Client: The target is Ubiquitin-conjugating enzyme E2 variant 2, from Protostomia.

Target sequence: MASNSYKVPRNFQLLRELEEAEKGCGDGSISWGLLHADDMQLNCWSCLIIGPPGTNFENRVYTLILECGVNYPIEPPSAKFVTKIRMKEVNDQTGVVDLRLLHMQSRSNSSPYSINGVLQEIRNAMTSKENRKLSQPPEGSSF

Starting minibinder: MEEEEYEELLEEYERLFNRFVKRALRRARRNGDGESEEDVKKKIKEMRENFKEDFKEAIEENE

Modelled complex:
Amino acid sequence: MASNSYKVPRNFQLLRELEEAEKGCGDGSISWGLLHADDMQLNCWSCLIIGPPGTNFENRVYTLILECGVNYPIEPPSAKFVTKIRMKEVNDQTGVVDLRLLHMQSRSNSSPYSINGVLQEIRNAMTSKENRKLSQPPEGSSF
Amino acid sequence: MEEEEYEELLEEYERLFNRFVKRALRRARRNGDGESEEDVKKKIKEMRENFKEDFKEAIEENE
């Protein structure tokens, strides 16, 4: 049996990601953790993105909620901004992120989605030519 | 899947799961506003049973 092709169980993946969140990620520009500590289903994740330099998002703190459904990590989580933001990929009224617009490729069992990966793609999109010049709502306002 | 690989995956899962369980129980004891320790223990039992099914399915889909 080829070990590289086995399907990662959802809760196994999410427990790994919970441990990763506690260790910290990269340069600190993103972080994540359970929204509610008693969420035994590991469903809802409170996430943070620091706006990248050289953009209208620079140094602003953005809080998001990611929800990992039953088919995660084969299917991506849903993502919704709590902190108001103006981005092409984000609905202005609800804060919901349209992940299809992030140019994310489909994932396989050997390359599943991850919370870190989704957050990095959202942050990368902030630096795009289309997004970096958009007038932003007041810092710290919420949807 | 080789027996050694299977045992290593189970050991990693057990380590991660036990750490999560200890923290969940500690929070329940410390914070009286959340779920009771008894309710948390019921959910832990369910998670262990669900893992056996999920892991079995993951192995079978790799064929």

Consultant: The structures are predicted, and every verdict on binding is computed from their interfaces rather than measured.

Client: What does Arg19Tyr do in the binder's first helix?

Consultant: The starting design has no reliable placement on the target, so Arg19 has no known partners. Predicted binding stays about the same. The placement remains uncertain with tyrosine, and the starting design is still the current lead.

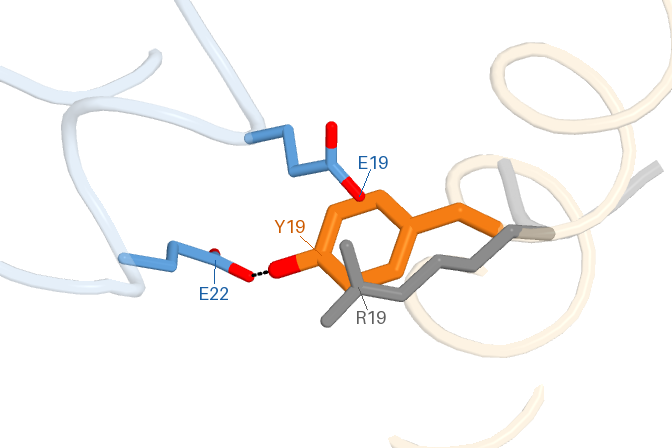
Close-up of Arg19Tyr near target Glu19 and Glu22, with the old side chain in gray, the new one in orange and target residues in blue. Only one of the repeated predictions is pictured each time, with dashes for its possible hydrogen bonds; some don't hold up in repeat predictions, and the text doesn't count them.

Client: How about Met1Leu with Leu16Gly?

Consultant: Met1 is in a loop and Leu16 in the first helix, both without assignable contacts. The pair is predicted to impair binding and is dropped. The complex remains unresolved. Glycine may weaken the helix, but the two effects cannot be separated.

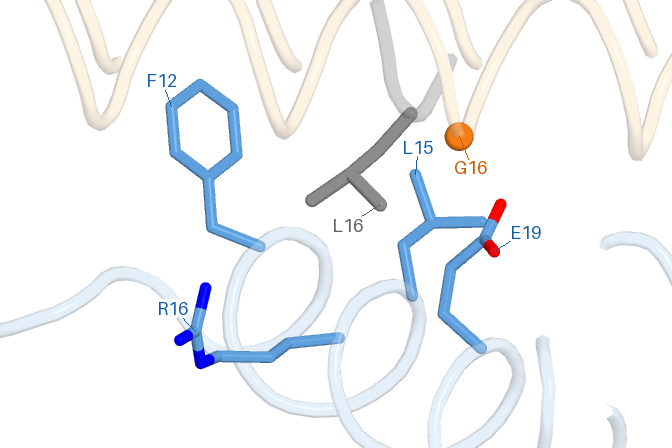
Leu16Gly beside target Phe12, Leu15, Arg16 and Glu19.

Client: And Phe20Met?

Consultant: Phe20, also in the first helix, has no established partners. Methionine is predicted to impair binding, so phenylalanine stays. Without a trustworthy arrangement, contacts cannot explain why.

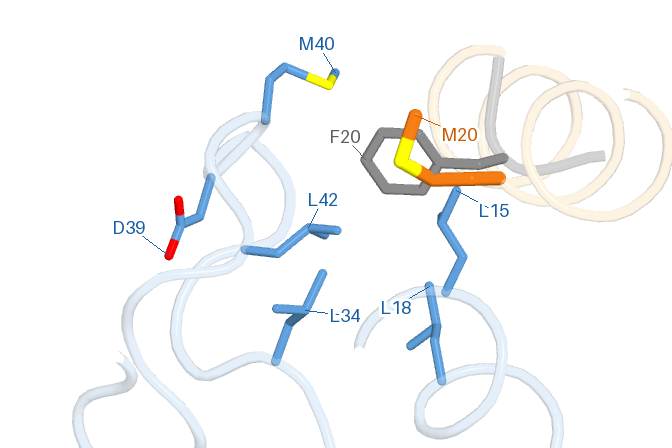
Phe20Met among target Leu15, Leu18, Leu34, Asp39, Met40 and Leu42.

Client: What about Phe17Tyr?

Consultant: This adds a hydroxyl to a first-helix ring whose contacts are unknown. It makes little difference to predicted binding. The binder still lacks a definite position, and the current lead stands.

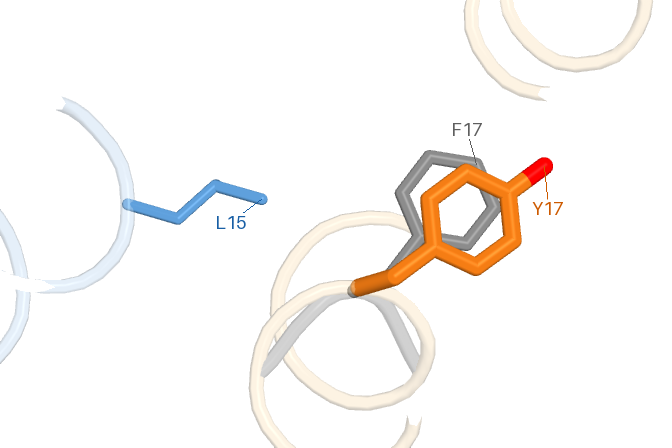
Phe17Tyr with target Leu15.

Client: What happens with Asp39Arg and Val40Ile?

Consultant: Neither of these second-helix residues has a dependable contact beforehand. Together the mutations are predicted to improve binding, and this variant becomes the current lead. The binder now settles into place, with Ile40 against target Met40, while Arg39 has no consistent partner. Extra hydrophobic bulk may help, as may removing a negative charge near an acidic target loop, but neither mutation can take sole credit.

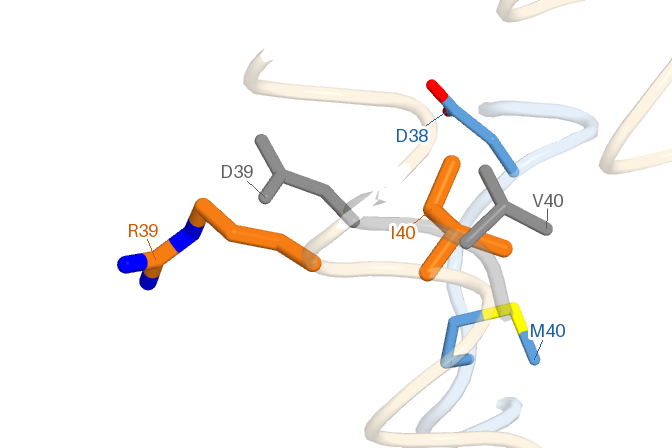
Val40Ile and Asp39Arg near target Asp38 and Met40.

Client: And Glu12Ser with Arg19Lys?

Consultant: Binder Glu12 rests on target Phe12 and forms a salt bridge with target Arg16. Binder Arg19 pairs with the target's Glu19 and Glu22. The variant is predicted to impair binding severely and is discarded. No reliable placement survives. Serine lacks glutamate's charge and reach, and lysine may bridge two acids less readily than arginine, so either could be responsible.

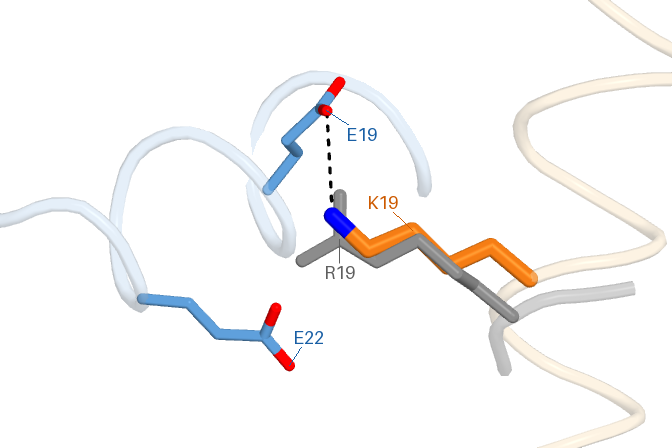
Arg19Lys facing target Glu19 and Glu22.

Client: How does Tyr13Phe fare?

Consultant: Tyr13, in the first helix, lies against target Phe12 and Leu15. Removing its hydroxyl is predicted to impair binding, so tyrosine remains. The complex becomes uncertain again. The hydroxyl seems to matter, although these packing contacts do not show how.

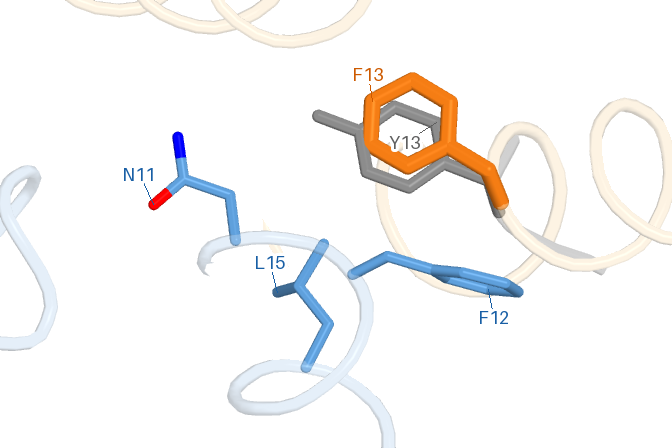
Tyr13Phe alongside target Asn11, Phe12 and Leu15.

Client: What about Lys43Glu?

Consultant: Lys43, in the second helix, leans on target Met40. Reversing its charge is predicted to improve binding, giving a new current lead. Glu43 still touches Met40. Elsewhere, binder Tyr13 gains target Pro9, Phe20 gains Leu18 and Arg27 gains Ala37, while Ala24 loses Asp38. The benefit may be indirect, perhaps through pairing with binder Arg39 one helical turn away.

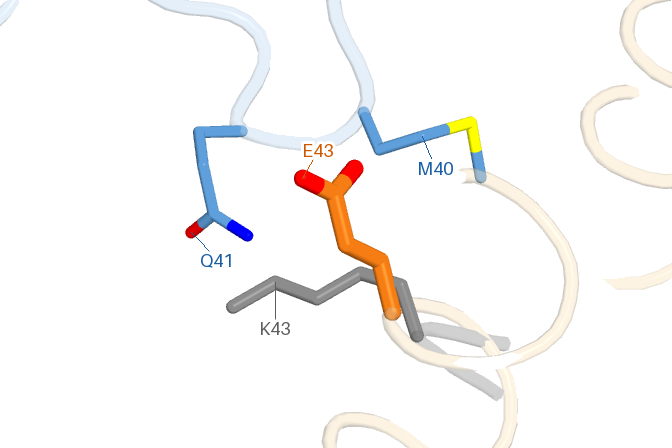
Lys43Glu next to target Met40 and Gln41.

Client: And Tyr13Gln with Leu16Tyr?

Consultant: Binder Tyr13 covers target Pro9, Phe12 and Leu15, and binder Leu16 spans target Phe12, Leu15, Arg16 and Glu19. This combination is predicted to impair binding and is left behind. Gln13 keeps only Phe12, which Tyr16 no longer reaches. Despite new packing by binder Arg19 and Phe51, the salt bridges from binder Glu12 and Arg15 disappear. Together the mutations probably spoil the fit along the target helix.

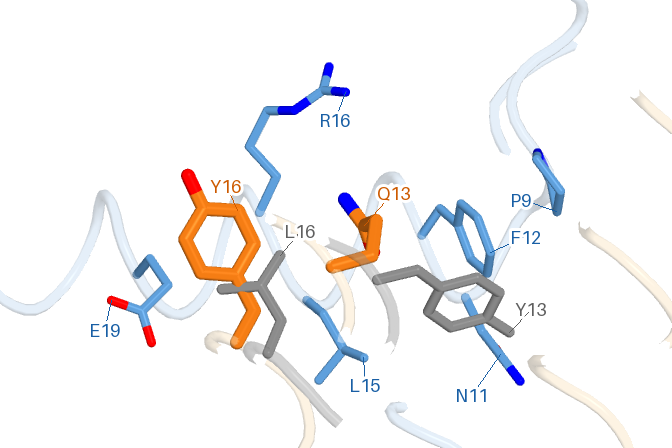
Leu16Tyr and Tyr13Gln with target Pro9, Asn11, Phe12, Leu15, Arg16 and Glu19.

Client: What do Leu16Asn and Ala24Phe do?

Consultant: Leu16 has those same partners, and binder Ala24, further along the first helix, just grazes target Ala37 and Met40. The pair is predicted to impair binding sharply, so the current lead holds. The binder loses its defined position. Asparagine may be too polar for leucine's site, or phenylalanine too bulky for alanine's.

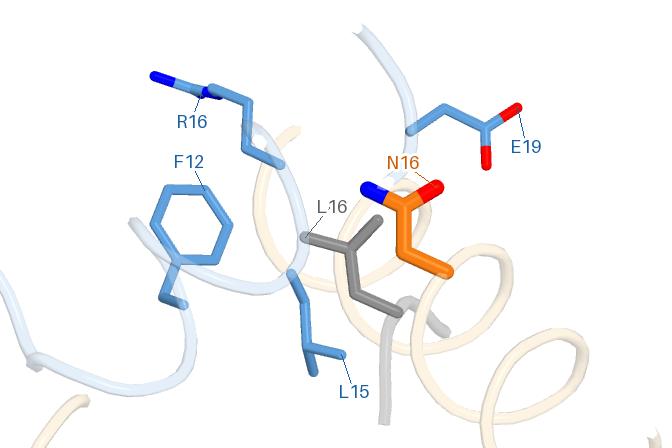
Leu16Asn opposite target Phe12, Leu15, Arg16 and Glu19.

Client: How about Phe55Tyr?

Consultant: From the second helix, Phe55 contacts target Pro9 and Phe12. Tyrosine here is predicted to impair binding and is not kept. It only brushes Pro9, and binder Tyr13 loses that proline too. A hydroxyl probably fits poorly in this nonpolar cluster.

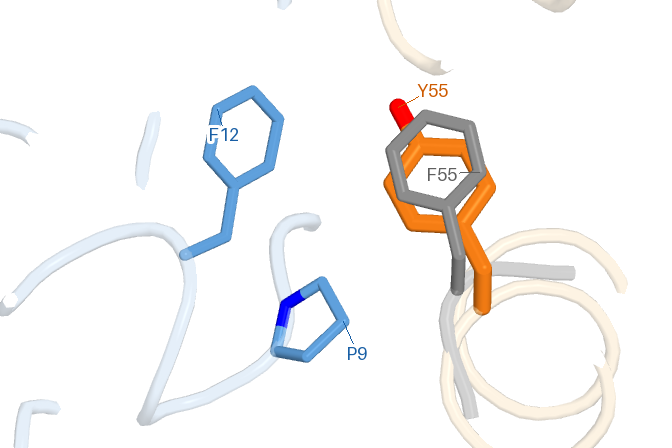
Phe55Tyr beside target Pro9 and Phe12.

Client: And Ile40Leu?

Consultant: In the current lead, binder Ile40 touches target Asp38 and Met40. Predicted binding is essentially unchanged, and isoleucine stays. Leucine retains only Met40, which suggests that hydrophobic contact with the methionine matters more than exact shape.

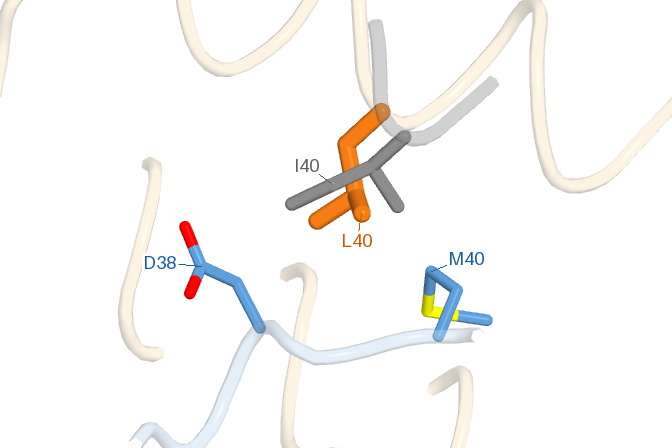
Ile40Leu near target Asp38 and Met40.

Client: What about Tyr13Phe combined with Ile40Thr?

Consultant: Tyr13 starts against target Pro9, Phe12 and Leu15, and Ile40 against target Asp38 and Met40. The two are predicted to impair binding, and neither is adopted. Phe13 loses Pro9, and Thr40 makes no lasting contact. Binder Phe20 also leaves target Leu34 and Arg39 loses its salt bridge to target Asp38, though binder Ala24 and Asn62 gain contacts. Since Tyr13Phe is unfavorable alone, threonine's share is unclear.

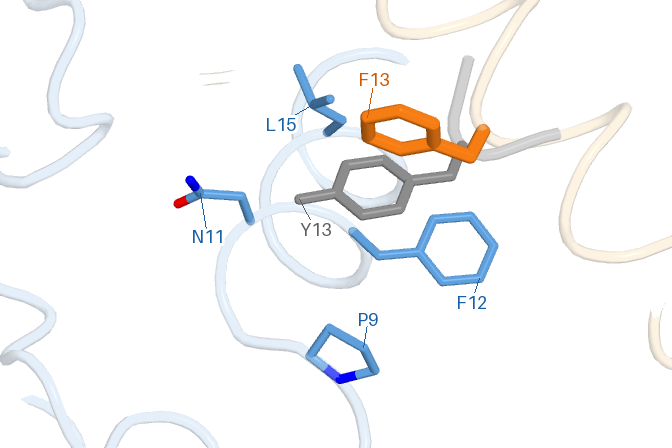
Tyr13Phe with target Pro9, Asn11, Phe12 and Leu15.

Client: And Tyr13Leu?

Consultant: This replaces the ring lying on target Pro9, Phe12 and Leu15. It is predicted to impair binding greatly, so Tyr13 stays. No dependable arrangement remains. Given the phenylalanine result, this site probably needs both the ring and its polar tip.

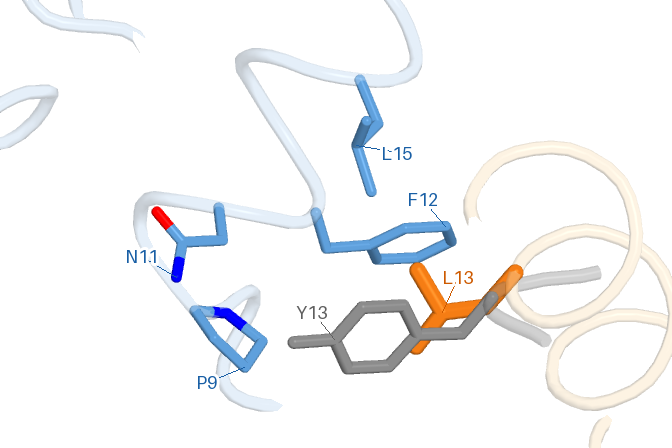
Tyr13Leu against target Pro9, Asn11, Phe12 and Leu15.

Client: What does Phe20His do?

Consultant: Binder Phe20 sits among target Leu15, Leu18, Leu34, Met40 and Leu42. Histidine is predicted to improve binding substantially, and the variant becomes the current lead. His20 keeps Leu15, Met40 and Leu42 and hydrogen-bonds to the backbone of target Asp39 and Met40. Binder Phe17 and Ala24 also gain packing on that loop, although a few contacts elsewhere lapse. The pocket apparently has a polar rim that histidine can satisfy, unlike phenylalanine or methionine.

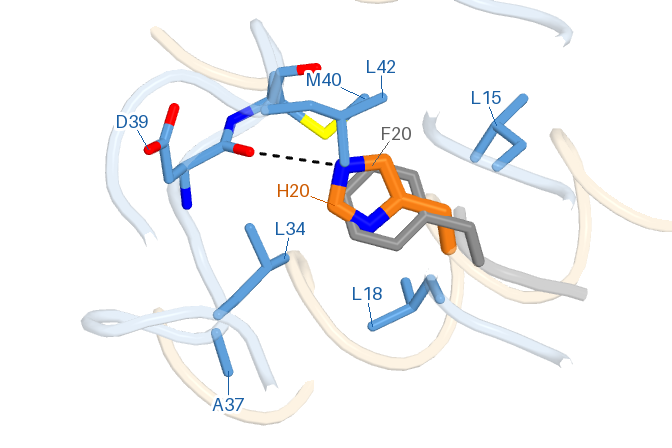
Phe20His among target Leu15, Leu18, Leu34, Ala37, Asp39, Met40 and Leu42.

Client: How about Glu12Tyr with Ile40Val?

Consultant: Binder Glu12 touches target Phe12 and pairs with target Arg16, while Ile40 contacts target Asp38 and Met40. This pair is predicted to improve binding and is carried forward. Tyr12 packs against target Glu19 and hydrogen-bonds to it, and Val40 keeps Met40. Binder Tyr13 now hydrogen-bonds to target Arg16, His20 reaches Leu18 and Arg39 regains Asp38. Binder Leu9, Tyr13 and Arg15 each give up a contact. The new polar network may outweigh those losses, but neither mutation is isolated.

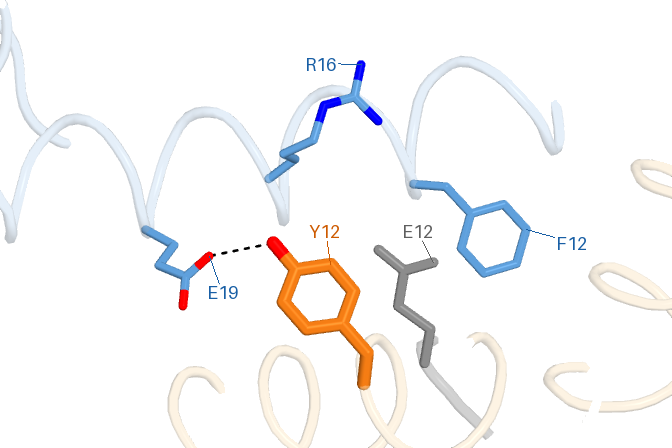
Glu12Tyr near target Phe12, Arg16 and Glu19.

Client: Which design is best overall?

Consultant: That last variant, which is predicted to bind far better than the start and has a confidently modelled interface. It carries Glu12Tyr, Phe20His, Asp39Arg and Lys43Glu, with position 40 back at valine.

Final sequence: MEEEEYEELLEYYERLFNRHVKRALRRARRNGDGESEERVKKEIKEMRENFKEDFKEAIEENE

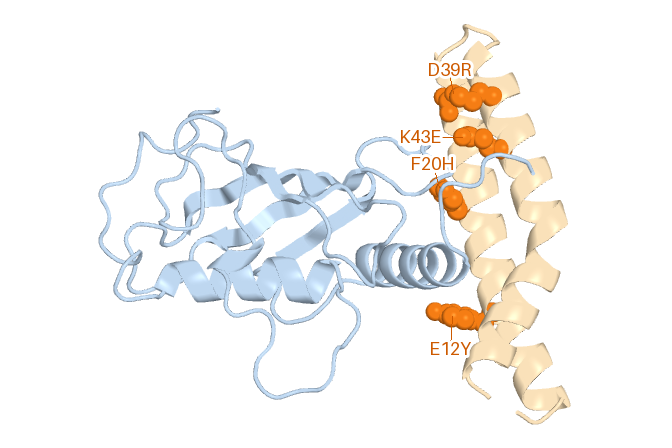
The whole final complex, with the target in pale blue, the binder in pale orange and side chains that differ from the start as orange spheres.

Client: So what does this target want from a binder?

Consultant: The predictions favor nonpolar cover for two target residues. Met40 is enclosed by binder Phe17, His20, Ala24, Val40, Glu43, Ile44 and Met47, and Phe12 by Tyr13, Phe51, Asp54, Phe55 and Ala58. Between them, binder Leu16 lies on target Leu15 and Glu19.

They also favor rings with well-placed polar groups: histidine at binder position 20 to reach the loop backbone, tyrosine at 13 for target Arg16 and possibly tyrosine at 12 for target Glu19. Around the edges, binder Arg19 and Arg23 meet target Glu22, while Arg39 and Asn31 meet target Asp38. Glutamate is preferred to lysine at 43, and valine, isoleucine or leucine all look acceptable at 40.

The predictions argue against replacing Tyr13, putting methionine at 20 or adding a hydroxyl at 55. Replacing Leu16 or Arg19, enlarging Ala24 and putting threonine at 40 also look risky, though those setbacks come only from paired mutations.